# Reading side-chain replacements in a minibinder for a NUDIX protein

The starting design is a 79-residue minibinder that rests its first and third helices against a NUDIX domain-containing protein from Devosiaceae.

Target sequence: MTSFADSYLGQLRALVGSRELLVPGTRIVIENEAGYILLDFRPDFLRWALPGGACEPSERVEETIVREVLEESGLVITDVKPIGFASDPAWETTTFPNGDVCRNFAMIFTTRAFEGEPVPRDGEALEYRWFDPHDLPDMVANHRRSVDAWLRWKAGGSFQLT

Starting binder sequence: GEPITEKEYMELLEVGRDTAYEVVDTEGKDLYKIKEKINKFEEAYEALKDRMTSKSREFFETAIFVLNMNIDKAIKESQ

Folding the sequences together gives this model.
């Protein structure tokens, strides 16, 4: 069992309260054969988001995204490719409903290599669903920016900084 | 005590998901009926919470808090 309180971020939060924490993390665009991408429906913002999560001290960033996707959805992903990095303070400062503030520094990954069916498992999402990236639902804003960056990367762009 | 079953978890999750869909699109709907759906979701959660992990409790409590905040704001604005 992995609670927030036992995580590295949770342990830091216990020491500093609601102060802004700089959080190394990950997001991923998982693309299926139809060209659709996987989103999760977040209850904390009542909006759709990319799968992802914060790094633990013992992890390389590619290990983080594999673990988070497995824990949250049950999907086993491989061949993850870094396509961008999100760090703009105007878009990457998140205030959660409980008042905690995180300033995100997130590697953006993509993959087409996954096994299994996504199912809400670990208290992260109300639903998982595949969406056409050109007809997206209401998304958490910084995650929508990550999808837009992924589209630029797919169209031949370089590594995306957002 | 005995842990929550997968069936109980998935049923509670479905109630929460269906309630959230009502809250994100209130146009033309009876706001007090949506509030009642949130109350039923909370009652179902309360019946199970002592058999959940702390992570699951935090998840459902966050969901209930956010749903109430949004619907209470909508009700206040409708008055």
């Amino acid at each position: 069992m992995t609670s927030f309180a036992d995580s590295y971020l949770g342990q830091l939060r216990a020491l500093v309260g609601s102060r802004e924490l700089l959080v190394p993390g990950t997001r991923i665009v998982i693309e299926n054969e139809a060209g659709y991408i996987l989103l999760d429906f977040r209850p904390d913002f009542l909006r759709w988001a990319l799968p992802g999560g914060a790094c633990e001290p013992s992890e390389r960033v590619e290990e983080t995204i594999v673990r988070e996707v497995l824990e949250e959805s049950g999907l086993v992903i491989t061949d993850v490719k870094p396509i961008g990095f999100a760090s703009d303070p105007a878009w990457e400062t998140t205030t959660f409903p409980n008042g905690d503030v995180c300033r995100n520094f997130a590697m953006i990954f993509t993959t087409r290599a996954f096994e299994g069916e996504p199912v809400p498992r670990d208290g992260e999402a109300l639903e998982y669903r595949w969406f056409d990236p050109h007809d997206l639902p209401d998304m958490v804003a910084n995650h929508r920016r990550s999808v837009d960056a992924w589209l630029r990367w797919k169209a031949g762009g370089s590594f995306q900084l957002t | 005590g005995e842990p929550i079953t997968e069936k109980e978890y998935m049923e509670l999750l479905e109630v929460g998901r269906d309630t959230a869909y009502e809250v994100v699109d209130t146009e033309g709907k009876d706001l007090y009926k949506i509030k009642e759906k949130i109350n039923k979701f909370e009652e179902a959660y309360e019946a199970l919470k002592d058999r959940m992990t702390s992570k699951s409790r935090e998840f459902f409590e966050t969901a209930i808090f956010v749903l109430n905040m949004n619907i209470d704001k909508a009700i206040k604005e409708s008055q």

Helix 1 lies mainly along the target's strand residues Phe41, Leu46, Leu126, Glu127 and Arg129. Helix 3 meets the target's loops at Pro43, Asp44, Pro97 and Asp122 to Ala125, and also reaches both leucines.

The structures and effects described here are computed predictions, plausible but never measured. Each variant is built on and compared with the template, meaning the best design so far. Replaced residues always belong to the binder.

## Valine 24 to tryptophan

Val24, in helix 1, touches the target's Leu46. Does the tryptophan variant retain less predicted affinity than the template?

Yes, far less. The binder no longer has a reliable modelled placement, probably because the bulky indole cannot fit where valine sits.

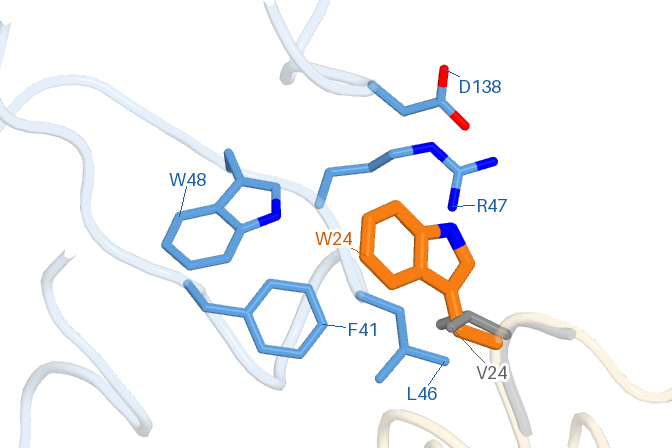
Valine 24 to tryptophan near the target's Phe41, Leu46 and Trp48, with the old side chain gray, the new one orange and target residues blue. In every panel, a dashed line is a polar contact in that particular model; a bond that most other predictions lack is treated as absent in the text.

## Arginine 17 to proline, threonine 62 to tryptophan

Arg17 in helix 1 lies against the target's Glu127, and Thr62 in helix 3 against its Asp44. Good idea or bad idea for binding?

Bad idea: predicted binding drops sharply, and the binder's position becomes uncertain. Proline may disrupt the helix, tryptophan may crowd the target, or both.

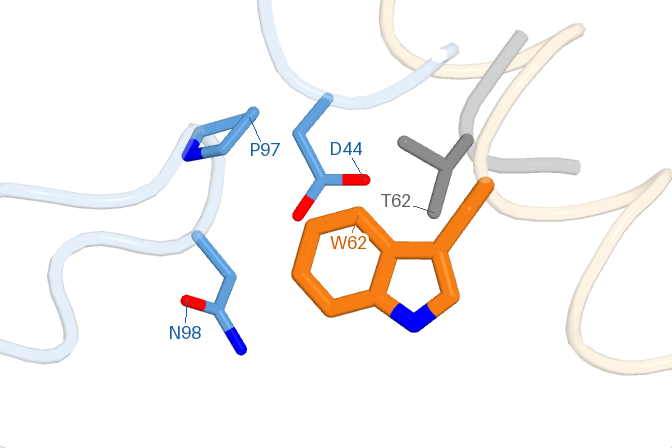
Threonine 62 to tryptophan, with the target's Asp44, Pro97 and Asn98.

## Alanine 63 to leucine

Ala63, in helix 3, touches the target's Pro43. Would the leucine variant be expected to bind more weakly or more strongly?

More strongly, most likely. Leu63 keeps Pro43 and reaches the target's Leu126, apparently filling a hydrophobic gap that alanine leaves open. The binder's Arg17 gains a hydrogen bond to the Leu126 backbone, while its Ala20 eases away from the target's Phe41. This variant becomes the template.

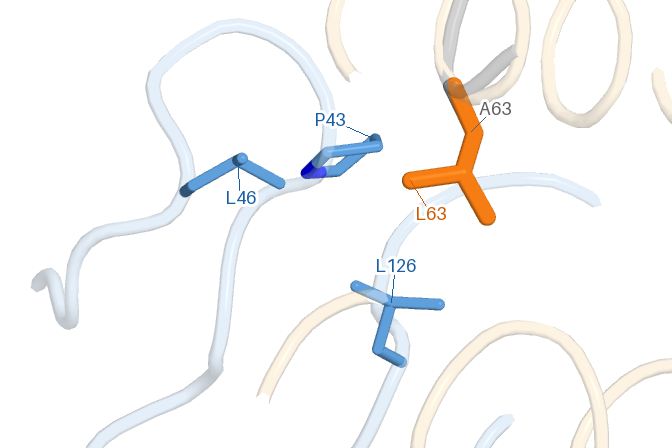
Alanine 63 to leucine, with the target's Pro43, Leu46 and Leu126.

## Tyrosine 21 to histidine

Tyr21, in helix 1, leans on the target's Phe41 and hydrogen-bonds to its Glu127 and Arg129. Is affinity predicted to be lower with histidine?

No, it stays about the same. His21 keeps the Phe41 contact and the Glu127 bond, so a smaller polar ring seems sufficient. Losing the Arg129 bond, along with the binder's Arg17 bond, appears to cost little. The template keeps tyrosine.

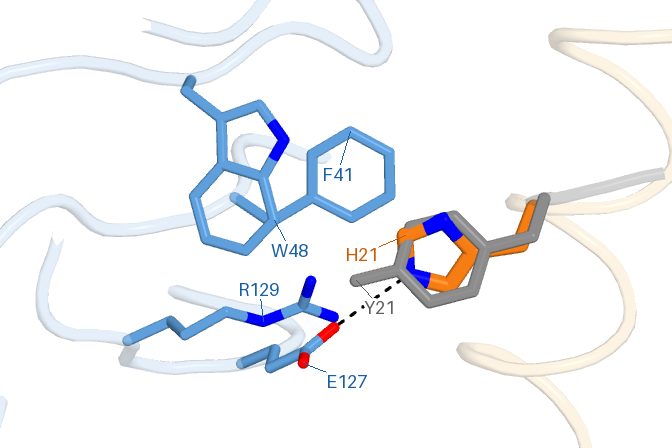
Tyrosine 21 to histidine, with the target's Phe41, Trp48, Glu127 and Arg129.

## Tyrosine 21 to arginine, leucine 63 to phenylalanine

Tyr21 meets the target's Phe41, Glu127 and Arg129, while Leu63 sits against its Pro43 and Leu126. Does this pair help or hurt?

It hurts predicted binding badly. Arg21 gives up tyrosine's contacts and brings positive charge close to Arg129. Phe63 keeps leucine's partners and adds the target's Leu46, which evidently does not rescue the pair. Repulsion is a plausible cause, though crowding by the new ring may contribute.

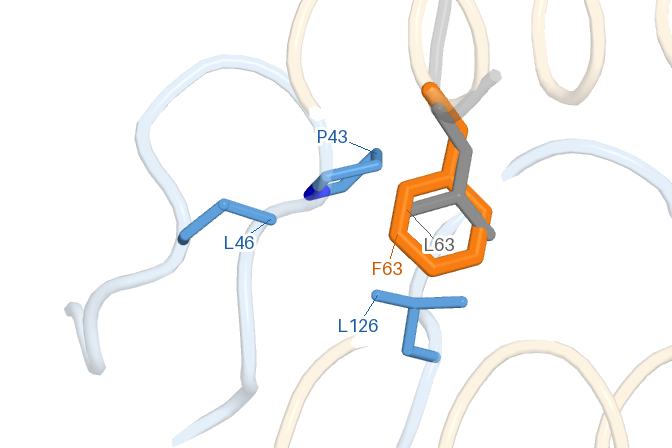
Leucine 63 to phenylalanine, with the target's Pro43, Leu46 and Leu126.

## Lysine 55 to tyrosine, phenylalanine 59 to arginine

In helix 3, Lys55 runs along the target's Asp122 to Glu124, forming a salt bridge with Glu124. Phe59 covers the target's Pro43 and Gly123 to Leu126. Weaker or stronger binding?

Weaker, the prediction says. Tyr55 reaches the target's N-terminus and hydrogen-bonds to Glu124 and the Asp122 backbone. Arg59 forms a salt bridge with the target's Asp44 and bonds to the Gly123 backbone. These additions may not repay the loss of lysine's salt bridge and phenylalanine's nonpolar cover.

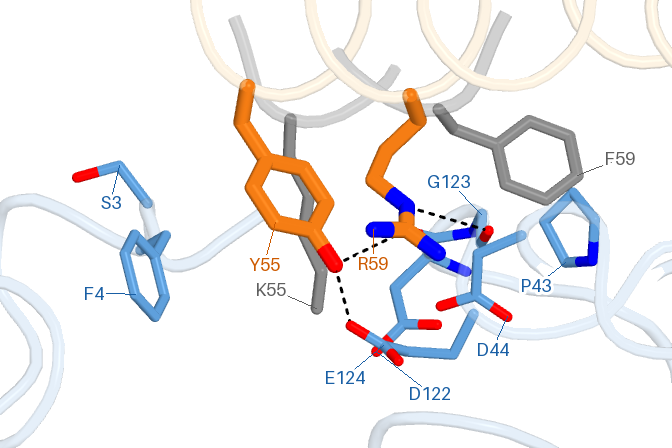
Lysine 55 to tyrosine and phenylalanine 59 to arginine, with the target's Ser3, Phe4, Pro43, Asp44 and Asp122 to Glu124.

## Leucine 63 to valine

Leu63 spans the target's Pro43 and Leu126. Does valine leave less modelled affinity?

Yes, it leaves less. Val63 touches the same residues, but it is shorter and branches near the backbone, so it probably fills the space less well and suits the helix less. Elsewhere, the binder's Glu58 and Met69 gain contacts while its Thr62 and Arg17 lose some.

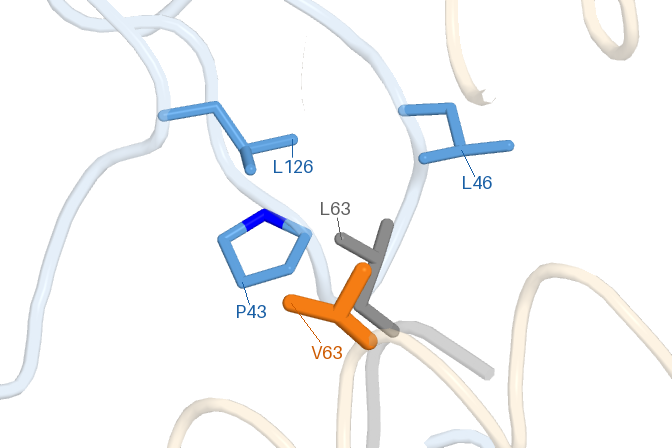
Leucine 63 to valine, with the target's Pro43, Leu46 and Leu126.

## Serine 56 to proline, leucine 63 to isoleucine

Ser56, in helix 3, hydrogen-bonds to the target's Asp122, and Leu63 contacts its Pro43 and Leu126. A good move for binding, or a bad one?

A bad one: expected affinity falls. Pro56 makes no lasting contact. Ile63 keeps leucine's partners, but the binder's Phe59 slips off Leu126. Proline may disturb the helix, and isoleucine shares valine's early branching, so either could be responsible.

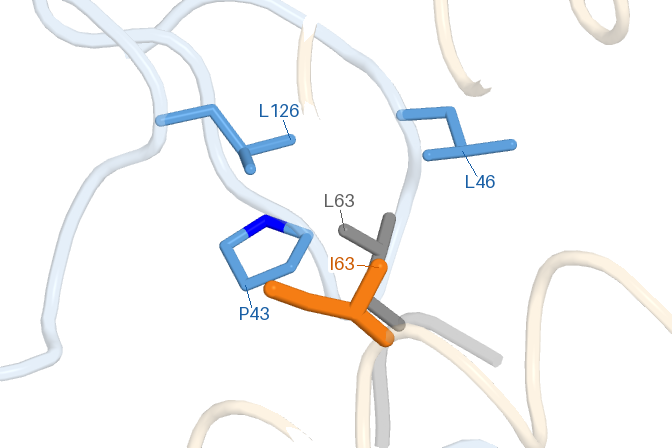
Leucine 63 to isoleucine, with the target's Pro43, Leu46 and Leu126.

## Tyrosine 21 to phenylalanine, leucine 67 to asparagine

Tyr21 bonds to the target's Glu127 and Arg129, and Leu67 in helix 3 rests on its Leu46. Would this variant hold the target more loosely or more tightly?

Much more loosely, by prediction. Phe21 touches the target's Phe41, Trp48 and Glu127 but has no hydroxyl for hydrogen bonding. Polar Asn67 only grazes Leu46. Both losses could matter, and this pair cannot separate them.

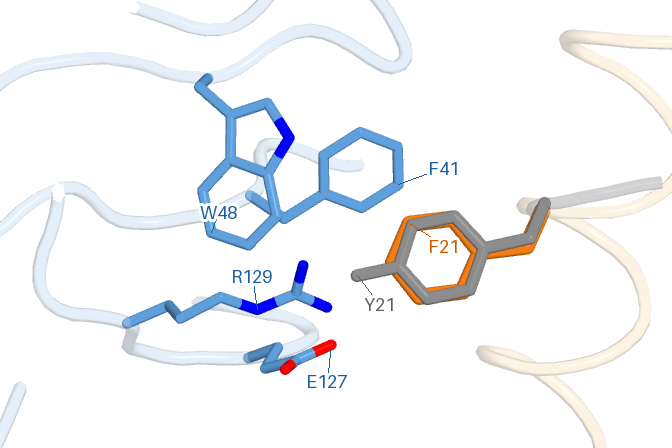
Tyrosine 21 to phenylalanine, with the target's Phe41, Trp48, Glu127 and Arg129.

## Alanine 20 to valine, phenylalanine 65 to methionine

Ala20, in helix 1, just brushes the target's Phe41, Leu46 and Leu126. Phe65, in helix 3, lies on its Pro97. Is less affinity predicted after these replacements?

Yes, much less. Val20 presses on Phe41 and Leu126, while the binder's Tyr21 and Leu63 lose those respective contacts, suggesting that valine wedges its neighbours away. Met65 still meets Pro97, but the missing flat ring may also count.

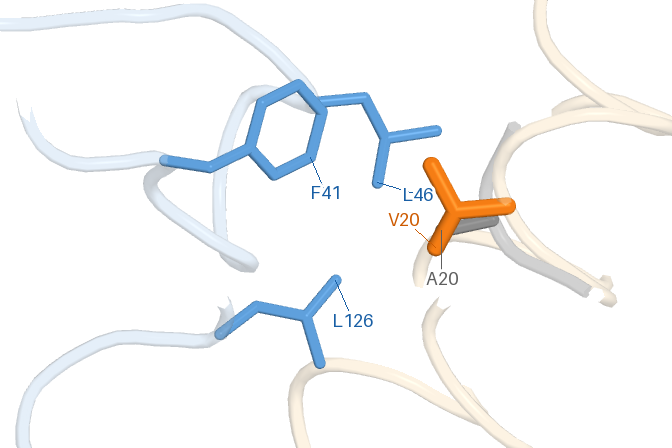
Alanine 20 to valine, with the target's Phe41, Leu46 and Leu126.

## Tyrosine 21 to phenylalanine, leucine 63 to isoleucine

Tyr21 joins the target's Phe41, Glu127 and Arg129, and Leu63 its Pro43 and Leu126. Good or bad for binding?

Bad, with a large predicted drop. Phe21 again makes no hydrogen bonds, and Ile63 again keeps leucine's partners while the binder's Phe59 leaves Leu126. Both variants carrying Phe21 fare very poorly, which hints that this position needs a polar group, although phenylalanine is never tested alone.

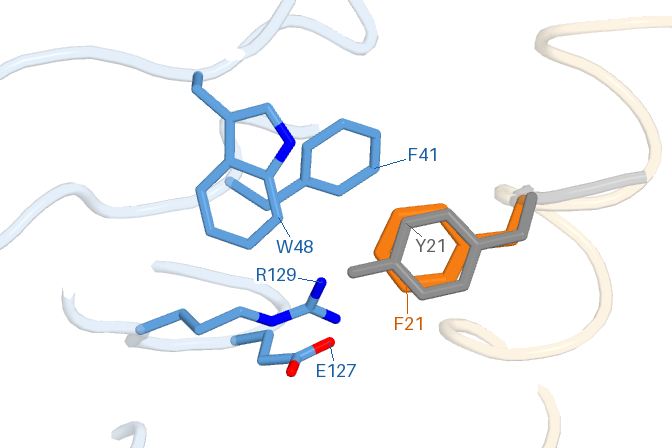
Tyrosine 21 to phenylalanine, beside the target's Phe41, Trp48, Glu127 and Arg129.

## Tyrosine 21 to histidine, threonine 53 to serine

Tyr21 bonds to the target's Glu127 and Arg129, and Thr53, in a binder loop, to its Asp122. Should we expect weaker or stronger binding?

Probably neither: the prediction is roughly equal. His21 again holds Phe41 and Glu127, while Ser53 has no persistent contact. Since histidine alone also changes little, the Thr53 bond appears dispensable. The template stays as it is.

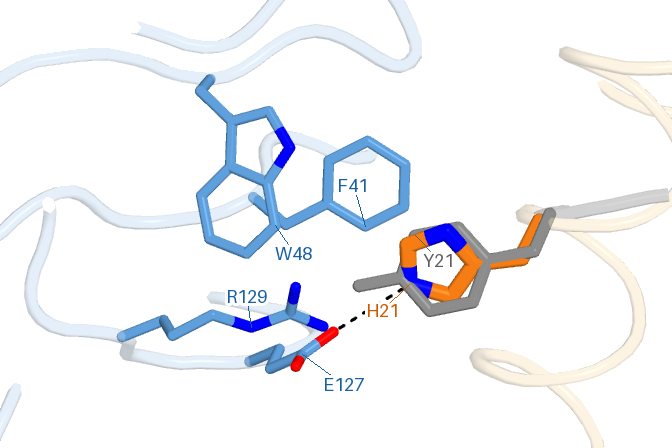
Tyrosine 21 to histidine, beside the target's Phe41, Trp48, Glu127 and Arg129.

## Leucine 13 to tryptophan, leucine 67 to isoleucine

Leu13, in helix 1, touches the target's Pro120 and Leu126, and Leu67 touches its Leu46. Does this variant retain less computed affinity?

Yes, far less. Trp13 keeps leucine's partners, reaches the target's Glu127 and bonds to its Ala125 backbone. However, the binder's Arg17 loses its hold on Leu126 and Glu127, and Ile67 leaves Leu46. Displacement by the indole, the uncovered Leu46, or both may explain the decline.

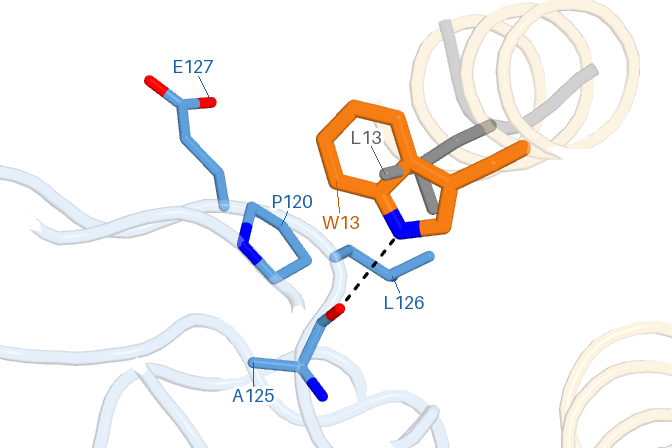
Leucine 13 to tryptophan, with the target's Pro120, Ala125, Leu126 and Glu127.

## Phenylalanine 59 to aspartate

Phe59 spreads over the target's Pro43 and Gly123 to Leu126. Is aspartate a good idea or a bad one?

A bad one, as predicted binding drops. Asp59 keeps only Gly123 and puts negative charge near the target's Glu124. The binder's Lys55 also loses close contact with Glu124, and its Leu13 with Leu126. Repulsion and lost nonpolar contact probably both contribute.

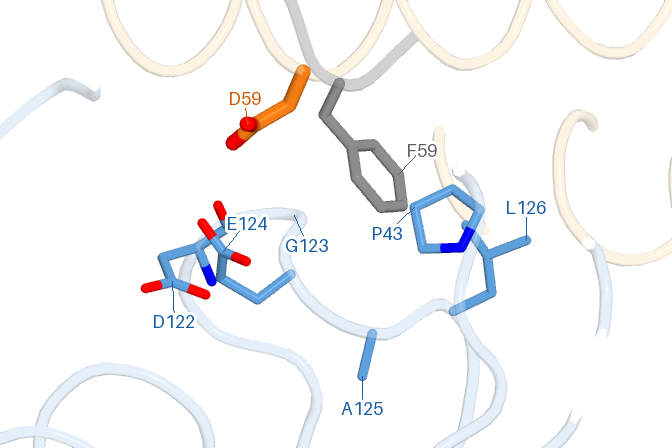
Phenylalanine 59 to aspartate, with the target's Pro43 and Asp122 to Leu126.

## Phenylalanine 65 to glutamine, leucine 67 to proline

Phe65 rests on the target's Pro97, and Leu67 on its Leu46. Would the modelled binding be weaker or stronger?

Far weaker, most likely. Neither new residue stays in contact, and the binder's Tyr9, Arg17 and Val24 lose interactions too. Proline may distort helix 3, compounding the loss of hydrophobic side chains.

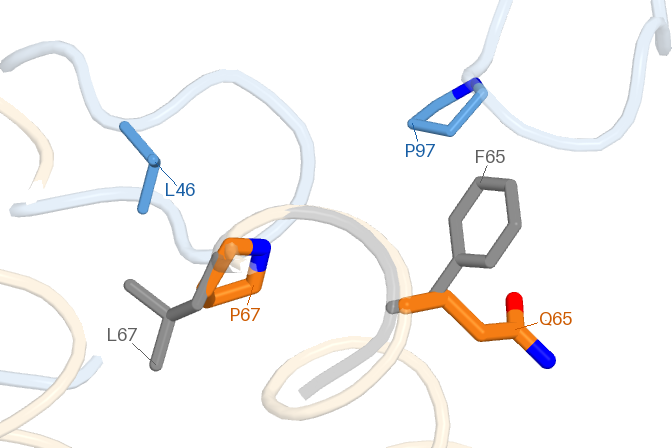
Phenylalanine 65 to glutamine and leucine 67 to proline, with the target's Leu46 and Pro97.

## Serine 56 to tyrosine, phenylalanine 59 to methionine

Ser56 hydrogen-bonds to the target's Asp122, and Phe59 covers its Pro43 and Gly123 to Leu126. Does this variant retain less predicted affinity?

No, it holds more. Tyr56 lies against the target's Met1, Asp122 and Gly123 and hydrogen-bonds to its Arg121 backbone. Met59 keeps only Pro43 and Gly123, but remains nonpolar. The binder's Tyr9 gains contact with Arg121, and its Lys55 adds a salt bridge with Asp122. A better grip on this loop may explain the gain, though neither replacement can be credited alone. Both enter the template.

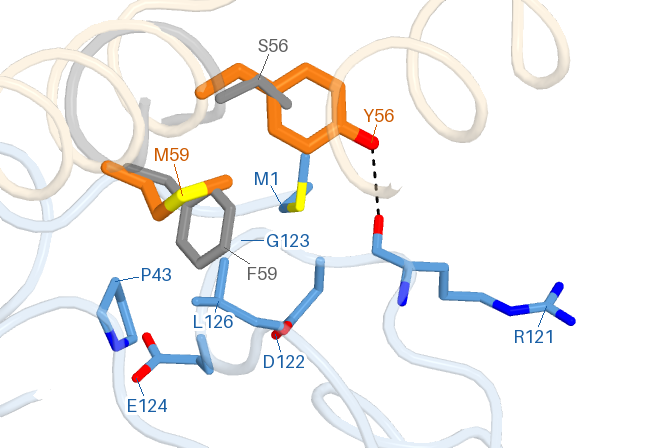
Serine 56 to tyrosine and phenylalanine 59 to methionine, with the target's Met1, Pro43, Arg121 to Glu124 and Leu126.

## What the target wants from a binder

The best design carries alanine 63 to leucine, serine 56 to tyrosine and phenylalanine 59 to methionine. It is predicted to bind far better than the start, with a confidently modelled interface.

Final binder sequence: GEPITEKEYMELLEVGRDTAYEVVDTEGKDLYKIKEKINKFEEAYEALKDRMTSKYREMFETLIFVLNMNIDKAIKESQ

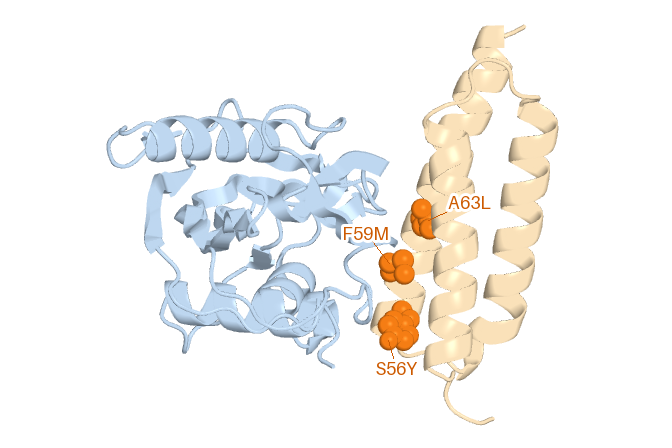
The final complex, with the target pale blue, the binder pale orange and side chains that differ from the start as orange spheres.

The predictions favor well-fitted nonpolar side chains over the target's Pro43, Leu46 and Leu126. Leucine at binder position 63 has the clearest support, outperforming both alanine and valine. Leu13, Val24, Val66 and Leu67 complete this surface, with Phe65 against the target's Pro97 and a small residue apparently best at position 20.

Around that core, they favor a hydrogen-bonding ring, tyrosine or histidine, at position 21, facing the target's Phe41 and Glu127. Along the target's Arg121 to Glu124 loop, the favored combination is Lys55 for the acidic residues, Tyr56 for packing and a backbone bond, and nonpolar Met59.

The predictions argue against tryptophan at 24 and charge at 59. Less certainly, since the evidence comes from paired replacements, they also argue against helix prolines, extra bulk at 13 or 20, positive charge near the target's Arg129, and giving up the Leu67 contact.